Our target is a KsgA/Dim1 family protein from Alphaproteobacteria, an enzyme that methylates 16S ribosomal RNA.

Here is its sequence: MANPKQLGALFPSSRALARAMAKCALEGLNSQEKILELGAGTGRFTQALIEAGIPEHRLICIEIDPNLGMYLKKKFPKAKIVLGNACALEEALKAEQLSMNIGVVVSGLPMLNFPDLVQKEILRGCFKVLKSKGQFLQFTYSPFTSIRSQCFPLEKTRKCWVFNNFPPATIWSYVLE

We start from this antibody Fv: VH: DVQLQESGPSLVKPSQTLSLTCSVTGDSITKYEWSWIRKFPGNRLEYMGYVGHNDYTNYNPSLKSRISITRDTSKNQYYLDLNSVTTEDTATYYCANAWGLYWGQGTLVTVSA VL: DIVLTQSPATLSVTPGNSVSLSCRASQSVSSLLHWYQQKSHESPRLLIKFASIRASGIPSRFSGSGSGTDFTLSINSVETEDFGMYFCQQLSISPATFGGGTKLEIK

Structure prediction before any mutation:
């Protein structure tokens, strides 16, 4: 369960991971495109995106926990904070009448810990809302293991490593072929 | 504060399965990925593979037909099974995390008739 | 598989002198290379992680450099406790192969 308390237990070095994710997201983004963040939690990746130079109004954050959603709305008033399930991403965004100009998805979710069906549903929703050749960015705590893409023709690229994170992390980019 | 301890038989006969246990203390094994590495006589080290999140595995292809690495999260242990061993499998076997940052003490396993 | 070639195979040194150990990869491993020390009857001890980052508790006389295919472990002013085997390991491409080792011995 991806609660802030559990994420906090790992995060003495999570600022390094958040900064690396933000840098990767900026590299894949055109000047007018939005970033969709999954599992924003307490907003550590959200804050890192802003610090990397992404205007706050270009951020859409999905969070399932209503208490965290309220916290995020106060902390990031110019970002669009959507209370929703990443498994029902398309529905959540449609209900908010949000535009489809999403260039990058940044995932703060522990995807490898989810059952395969849940991973598949999240990926399906992400690639439906992403632009053509848009990137889904996900980290793992594995040297070689990445999201299995058996149900989708995904191109996977290892973007970078975060060595001063404990455990070390690998950032992966996935693009629908 | 994470500690790894190998256990299992020190002698295995050819054609049998070598089975080892790594007991992990100090944290839950579900947080990390866990590997087996062996050192042959003559000081050659070989990566064998790891098991990690959602029981995903990564195996050295040279061992893929013979190796199984599994875990039991309720016991905070993970395991090596190496099938159809020969005398060439005689080595010191180490458990370690998949990034190579923490190692157990090692256990010598001799394969001999 | 990525082959890691360590040289020299044996290095004889008088304590107080400095040495460099080489690890060459058969293809780029970026910076995903570790250096280990292993003394007789001990488990490997991590010295340098990710090519250049000294592991916790490792004396400053140890340093690592390089990226891509050529990597160096340097030991300034070798001490008597430094003698033993040294291995490199790459973690860029599975399987995570090791070099054949360099034996550091007293001259």
């Amino acid at each position: 369960m991806a609660n802030p308390k559990q994420l906090g237990a790992l995060f003495p070095s999570s600022r390094a991971l958040a900064r690396a994710m933000a840098k990767c997201a900026l590299e894949g983004l055109n000047s007018q495109e939005k970033i969709l963040e999954l599992g924003a939690g307490t907003g550590r990746f959200t804050q890192a995106l802003i610090e990397a130079g992404i205007p706050e109004h270009r951020l859409i954050c999905i969070e399932i926990d209503p208490n965290l959603g309220m916290y995020l709305k106060k902390k990031f008033p110019k970002a669009k904070i959507v209370l929703g399930n990443a498994c029902a991403l398309e529905e959540a965004l449609k209900a908010e009448q949000l535009s489809m100009n999403i260039g990058v998805v940044v995932s703060g979710l522990p995807m490898l810990n989810f059952p395969d069906l849940v991973q598949k549903e999240i990926l399906r929703g992400c690639f439906k809302v992403l632009k053509s050749k848009g990137q889904f960015l996900q980290f793992t705590y594995s040297p070689f293991t990445s999201i299995r893409s058996q149900c989708f023709p995904l191109e996977k690229t290892r973007k970078c490593w975060v060595f001063n994170n404990f455990p070390p992390a690998t950032i992966w980019s996935y693009v629908l072929e | 504060d994470v500690q790894l301890q190998e256990s299992g038989p020190s002698l295995v006969k050819p054609s049998q399965t070598l089975s080892l246990t790594c007991s992990v203390t100090g944290d839950s094994i579900t947080k990390y990925e866990w590997s087996w590495i062996r050192k042959f006589p003559g000081n050659r080290l070989e990566y064998m593979g790891y098991v990690g999140h959602n029981d995903y595995t990564n195996y050295n292809p040279s061992l893929k037909s013979r190796i199984s690495i599994t875990r039991d999260t309720s016991k905070n242990q993970y395991y090596l099974d190496l099938n159809s061993v020969t005398t060439e499998d005689t080595a010191t076997y180490y458990c370690a995390n998949a990034w190579g940052l923490y190692w157990g003490q090692g256990t010598l396993v001799t394969v001999s008739a | 598989d990525i082959v890691l070639t360590q040289s020299p195979a044996t290095l004889s040194v008088t304590p107080g002198n400095s040495v460099s150990l080489s690890c060459r990869a058969s293809q780029s491993v970026s910076s995903l290379l570790h250096w280990y020390q292993q003394k007789s009857h001990e488990s490997p001890r991590l010295l340098i992680k990710f090519a250049s980052i000294r592991a916790s508790g490792i004396p400053s006389r140890f340093s690592g450099s390089g990226s891509g295919t050529d990597f160096t472990l340097s030991i300034n002013s070798v001490e008597t406790e430094d003698f033993g085997m040294y291995f490199c390991q790459q973690l860029s491409i599975s399987p995570a192969t090791f070099g054949g080792g360099t034996k550091l011995e007293i001259k």

Numbering runs sequentially along each chain, following no antibody scheme. I call antibody residues heavy or light; the others belong to the target.

The site is mostly loops, and takes in L112 to D116, Y141 to T145 with nearby R148, and much of R158 to T170. All the structures and binding changes I describe are computed predictions, not observations. We compare each mutant with the best design so far, the reference.

## Heavy A98V

We begin in CDR-H3, where heavy A98 rests against P143. In simulations of the complex, heavy A98V is predicted to bind more favorably than the starting design, and it becomes the reference.

Valine reaches F144 too, probably filling spare hydrophobic space. Nearby, heavy E33 and W99 gain hydrogen bonds, while heavy Y50 loses some.

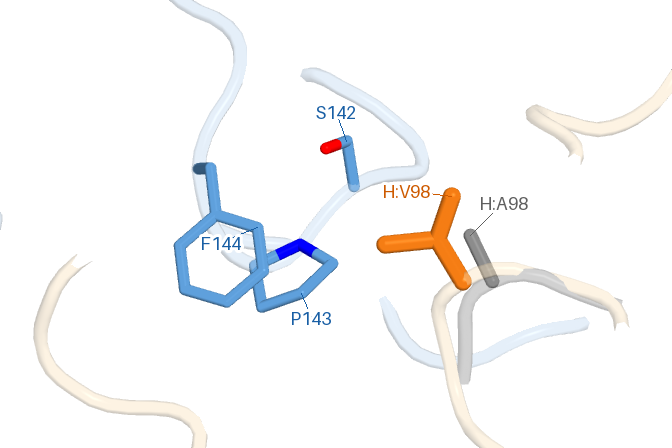
Heavy A98V beside S142, P143 and F144, with the old side chain gray, the new orange and the target blue. Each close-up shows one of several predicted models, with close polar atoms joined by dashes; the text goes by what most predictions agree on, which may be fewer bonds.

## Heavy E33Y and Y56F, light S94T

Heavy E33 hydrogen-bonds to S142 and T145, heavy Y56 lies against T145 and R148, and light S94 touches F144. Together, these swaps are predicted to make the antibody far less sticky.

No reliable binding arrangement emerges. Tyrosine may be too bulky for glutamate's polar niche, but we cannot separate the swaps.

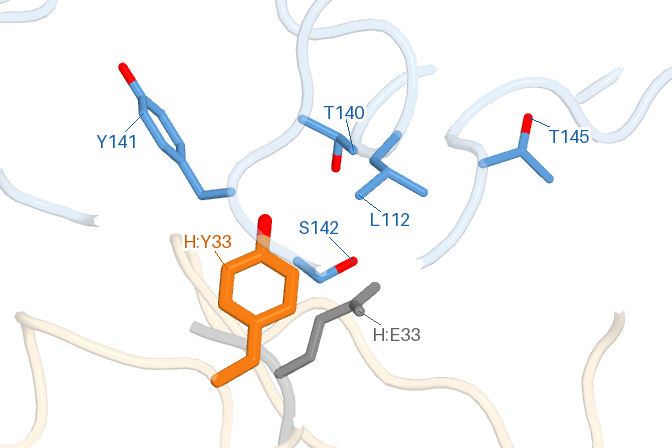
Heavy E33Y with Y141, S142 and T145.

## Light L91P

Light L91, in CDR-L3, leans on P143. With proline here, the predicted bond with the target is far weaker.

The antibody cannot be placed with confidence. Proline probably gives up leucine's reach and distorts the loop.

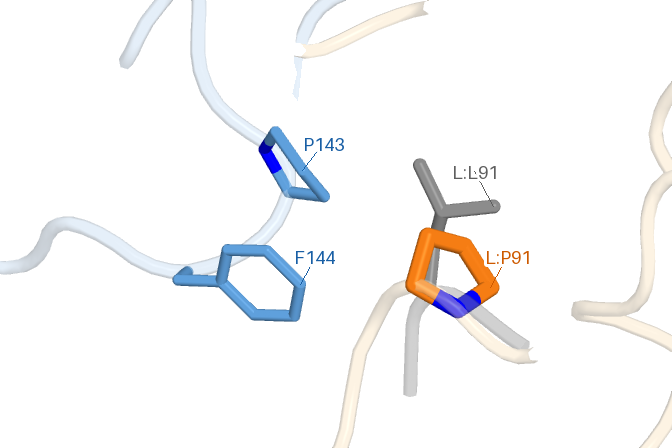
Light L91P laid onto the earlier pose, with P143 and F144.

## Heavy H53N

In CDR-H2, heavy H53 touches L112 and hydrogen-bonds to N113. The asparagine mutant is expected to bind about as favorably as the reference, so we keep histidine.

Both contacts survive, suggesting that a smaller polar residue can do this job. Heavy W99 does lose its hydrogen bond to the P168 backbone.

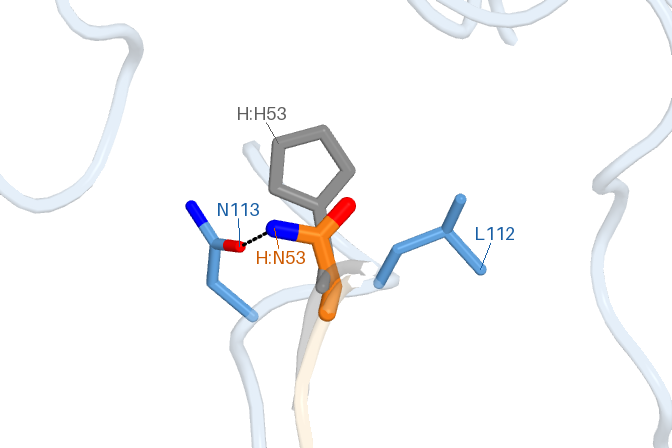
Heavy H53N beside L112 and N113.

## Heavy N54K and Y56N, light I93E

Heavy N54 hydrogen-bonds to the F114 backbone, heavy Y56 meets T145 and R148, and light I93 grazes F144. The swaps leave predicted stickiness about unchanged, and the reference stays.

Lysine keeps the backbone bond, contacts N113 and F114, and forms a salt bridge with D116. Heavy N56 loses steady contact, while light E93 still only brushes F144. Gains and losses may cancel.

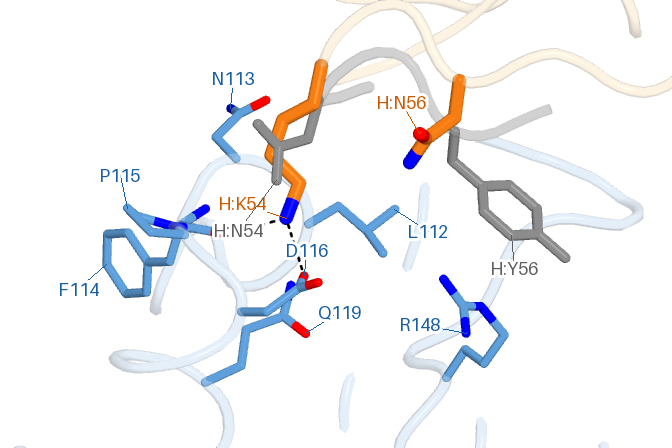
Heavy N54K and Y56N with N113, F114, D116 and R148.

## Heavy W99A and L101M

Back in CDR-H3, heavy W99 covers Y141 to P143, P168 and A169, hydrogen-bonding to the Y141 and P168 backbones. Heavy L101 touches P168. In this mutant, the computed attachment is far weaker.

We get no dependable pose. Losing the broad indole ring is the likely cause, though methionine may contribute.

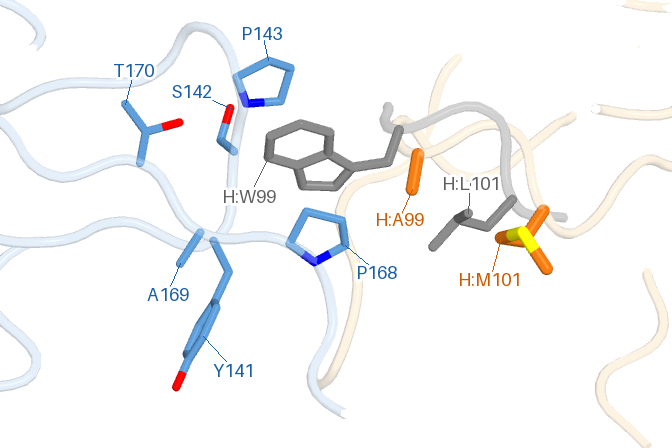
Heavy W99A and L101M laid onto the earlier pose, with Y141, P143 and P168.

## Heavy N54R, light A96S

Heavy N54 bonds to the F114 backbone, and light A96 sits against F144. With both swaps, the antibody is predicted to bind far less favorably.

The complex is too uncertain for contacts to explain why. Positive charge alone seems unlikely, since the earlier mutant accommodated heavy K54.

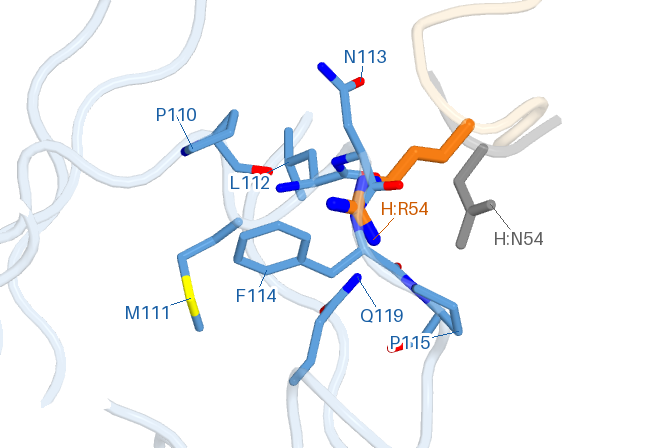
Heavy N54R laid onto the earlier pose, with N113, F114 and P115.

## Heavy Y32Q, light S30E

Now consider each chain's first CDR. Heavy Y32 rests on P167, and light S30 skims W161. These swaps make the modelled antibody stickier, and both enter the reference.

Glutamine keeps the P167 contact, while glutamate brushes R158 and W161. Attraction to the arginine might help, but that contact is faint, and either swap could be responsible.

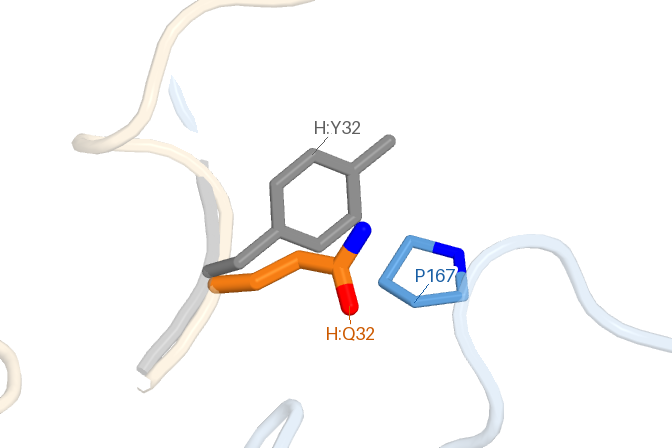
Heavy Y32Q beside P167.

## Heavy W99F

Heavy W99 spans Y141 to P143, P168 and A169, and bonds to the Y141 backbone. With phenylalanine, predicted binding is far weaker.

No convincing pose remains. An aromatic ring alone seems insufficient: phenylalanine is smaller and lacks tryptophan's hydrogen-bonding ring NH.

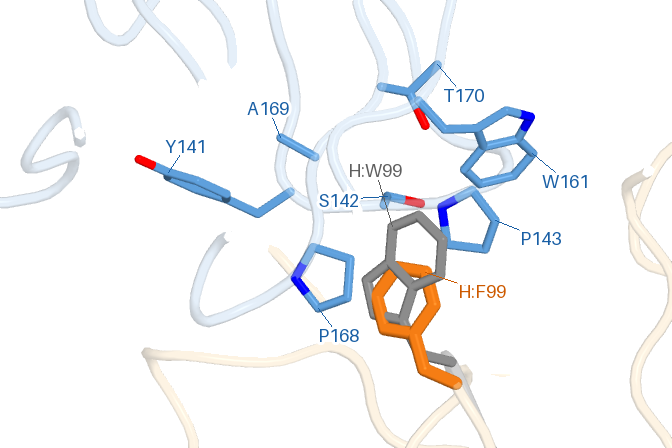
Heavy W99F laid onto the earlier pose, with Y141, P143, P168 and A169.

## Light L32M

Light L32, in CDR-L1, contacts R158 and W161. The methionine mutant is predicted to bind about as favorably as the reference, so leucine stays.

Methionine holds both contacts and adds P143, while heavy N54 slips off N113. These similarly sized hydrophobic side chains appear interchangeable here.

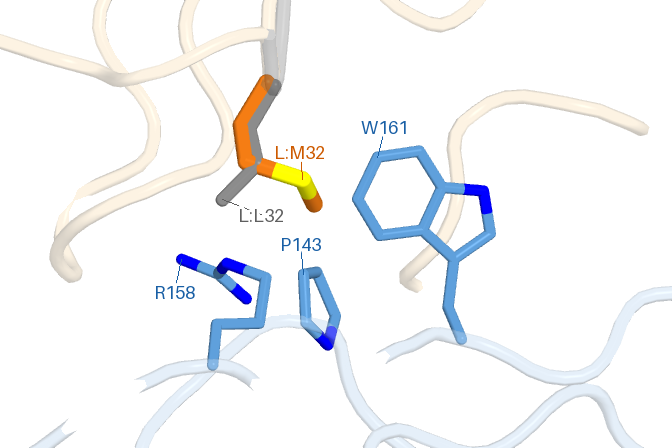
Light L32M with P143, R158 and W161, the old antibody laid onto the new pose.

## Heavy Q32F and Y56N, light S92K

Heavy Q32 touches P167, heavy Y56 lies against R148, and the light S92 backbone hydrogen-bonds to R158. The swaps are predicted to leave the antibody less sticky.

Phenylalanine adds F166, asparagine hydrogen-bonds to R148, and lysine retains the backbone bond. However, heavy W99 loses A169 and light L32 loses R158, which may outweigh those gains.

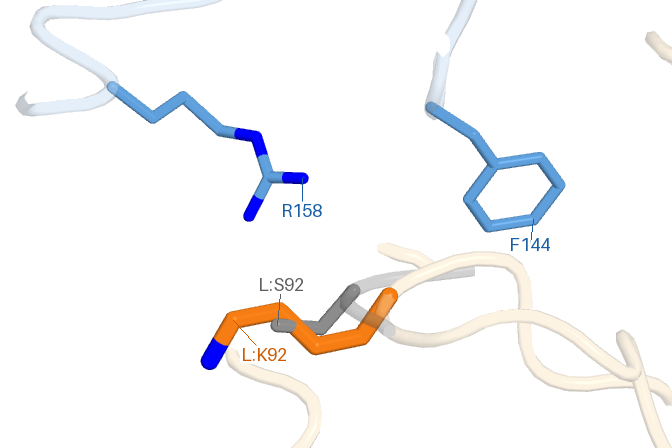
Light S92K with F144 and R158.

## Light E30Y, R54L and A96S

Light E30 grazes R158 and W161, light R54 makes no lasting contact, and light A96 meets F144. Here the predicted bond with the target is stronger, and all three swaps join the reference.

Tyrosine settles against W161, and light L32 gains F163, although a few other contacts go. Light L54 stays off the target, and light S96 only skims F144. Aromatic packing is a plausible explanation, but no swap is isolated. The serine's presence here also points suspicion at heavy N54R in their earlier pairing.

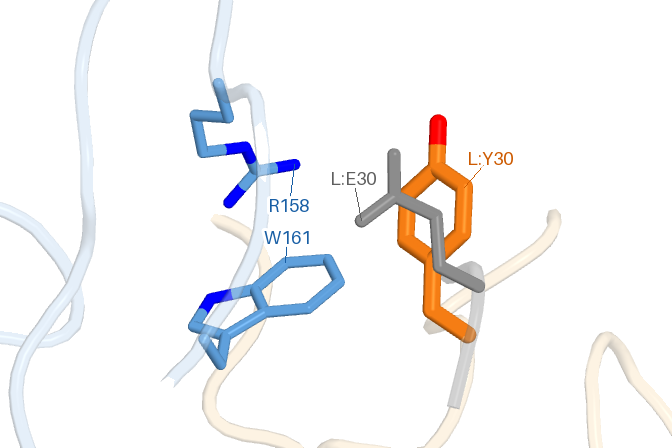
Light E30Y with R158 and W161.

## Heavy E33D and Y102R, light F50L

Heavy E33 bonds to S142 and T145, heavy Y102 touches F166, and light F50 covers F163 and P168. For this mutant, computed binding is far less favorable.

Aspartate keeps both hydrogen bonds, but arginine leaves F166 and leucine misses P168. Lost aromatic packing seems the likelier cause.

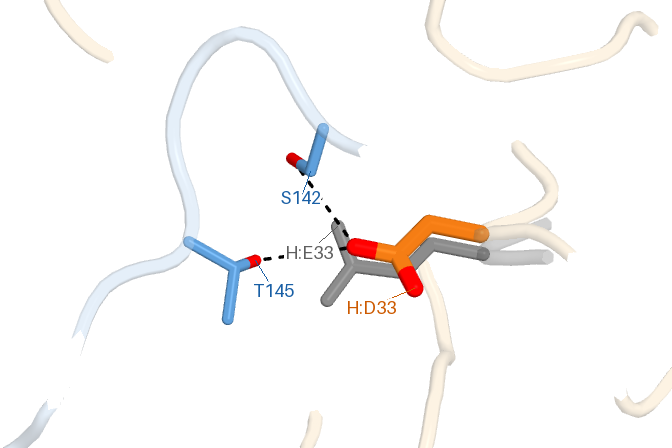
Heavy E33D with S142 and T145.

## Heavy Y50L, light L91I

Heavy Y50 presses on F144 and hydrogen-bonds to T145, while light L91 contacts P143. These swaps render the modelled antibody far less sticky.

Neither replacement holds steady contact. The antibody shifts, parting heavy Q32 from P167 and heavy Y56 from R148, so the original pair probably helps seat it.

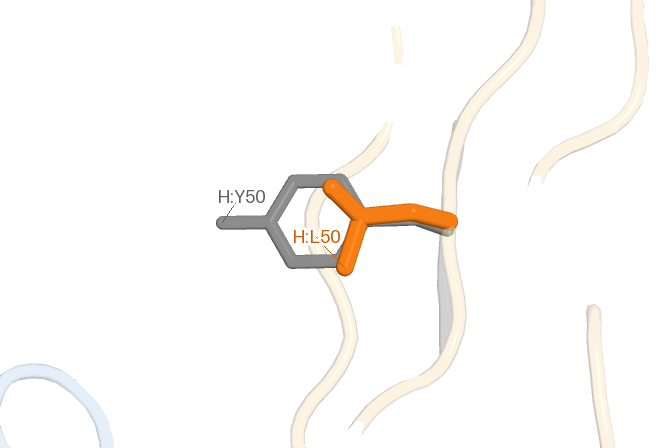
Heavy Y50L, the old antibody laid onto the new pose, with no target residue near enough to draw.

## Heavy L101P

Heavy L101 rests on P168. In the proline mutant, the computed hold on the target is far weaker.

The pose becomes uncertain. Proline restricts the backbone and removes its NH, perhaps reshaping the loop that carries heavy W99.

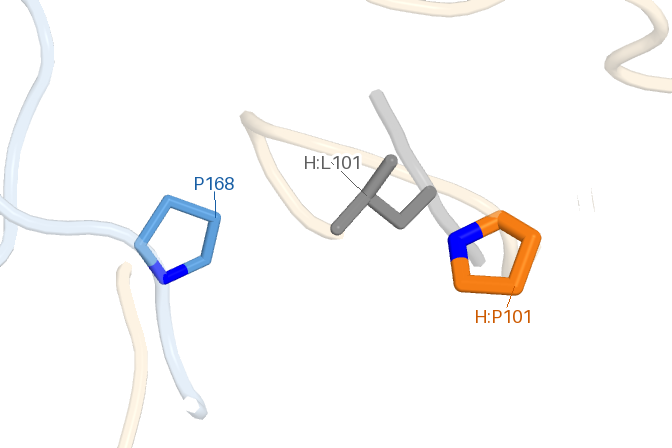
Heavy L101P laid onto the earlier pose, with P168.

## Light S92G

Light S92 now hydrogen-bonds to R158 through both backbone and side chain. The glycine mutant is predicted to bind far less favorably.

We have no trustworthy contacts to inspect, but glycine removes the hydroxyl and may loosen CDR-L3.

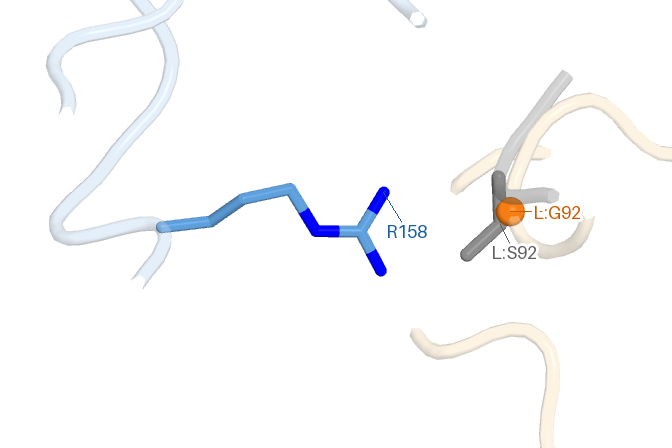
Light S92G laid onto the earlier pose, with R158.

## What this target wants

Our best design carries heavy Y32Q and A98V with light S30Y, R54L and A96S. It is predicted to bind far better than the start, with a confidently modelled interface.

Here is its sequence: VH: DVQLQESGPSLVKPSQTLSLTCSVTGDSITKQEWSWIRKFPGNRLEYMGYVGHNDYTNYNPSLKSRISITRDTSKNQYYLDLNSVTTEDTATYYCANVWGLYWGQGTLVTVSA VL: DIVLTQSPATLSVTPGNSVSLSCRASQSVYSLLHWYQQKSHESPRLLIKFASILASGIPSRFSGSGSGTDFTLSINSVETEDFGMYFCQQLSISPSTFGGGTKLEIK

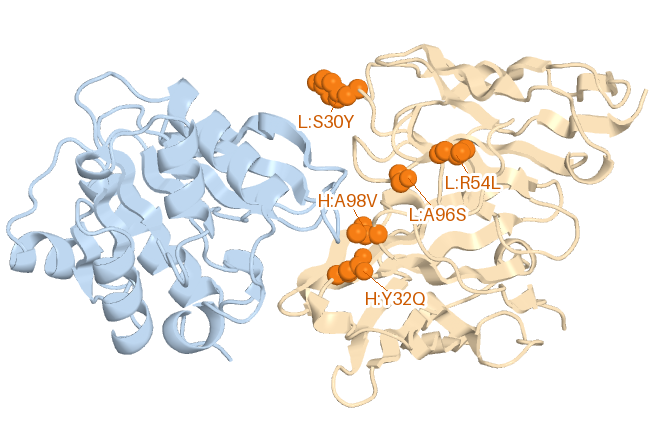
The final complex, with the target pale blue, the antibody pale orange and the changed side chains as orange spheres.

At the center, the predictions favor close packing around P143, F144 and P168: valine at heavy 98, tryptophan at heavy 99, and leucines at heavy 101 and light 91. Less directly, combined swaps support aromatics at heavy Y50 against F144, heavy Y102 against F166, light Y30 against W161, and light F50 against F163 and P168.

For polar contacts, they favor keeping an acid at heavy 33 for S142 and T145, and serine at light 92 for R158. Heavy 53 and light 32 allow conservative swaps. What the predictions warn against is shrinking the tryptophan, stripping out the aromatics around it, or putting proline or glycine at the CDR3 contacts we examined.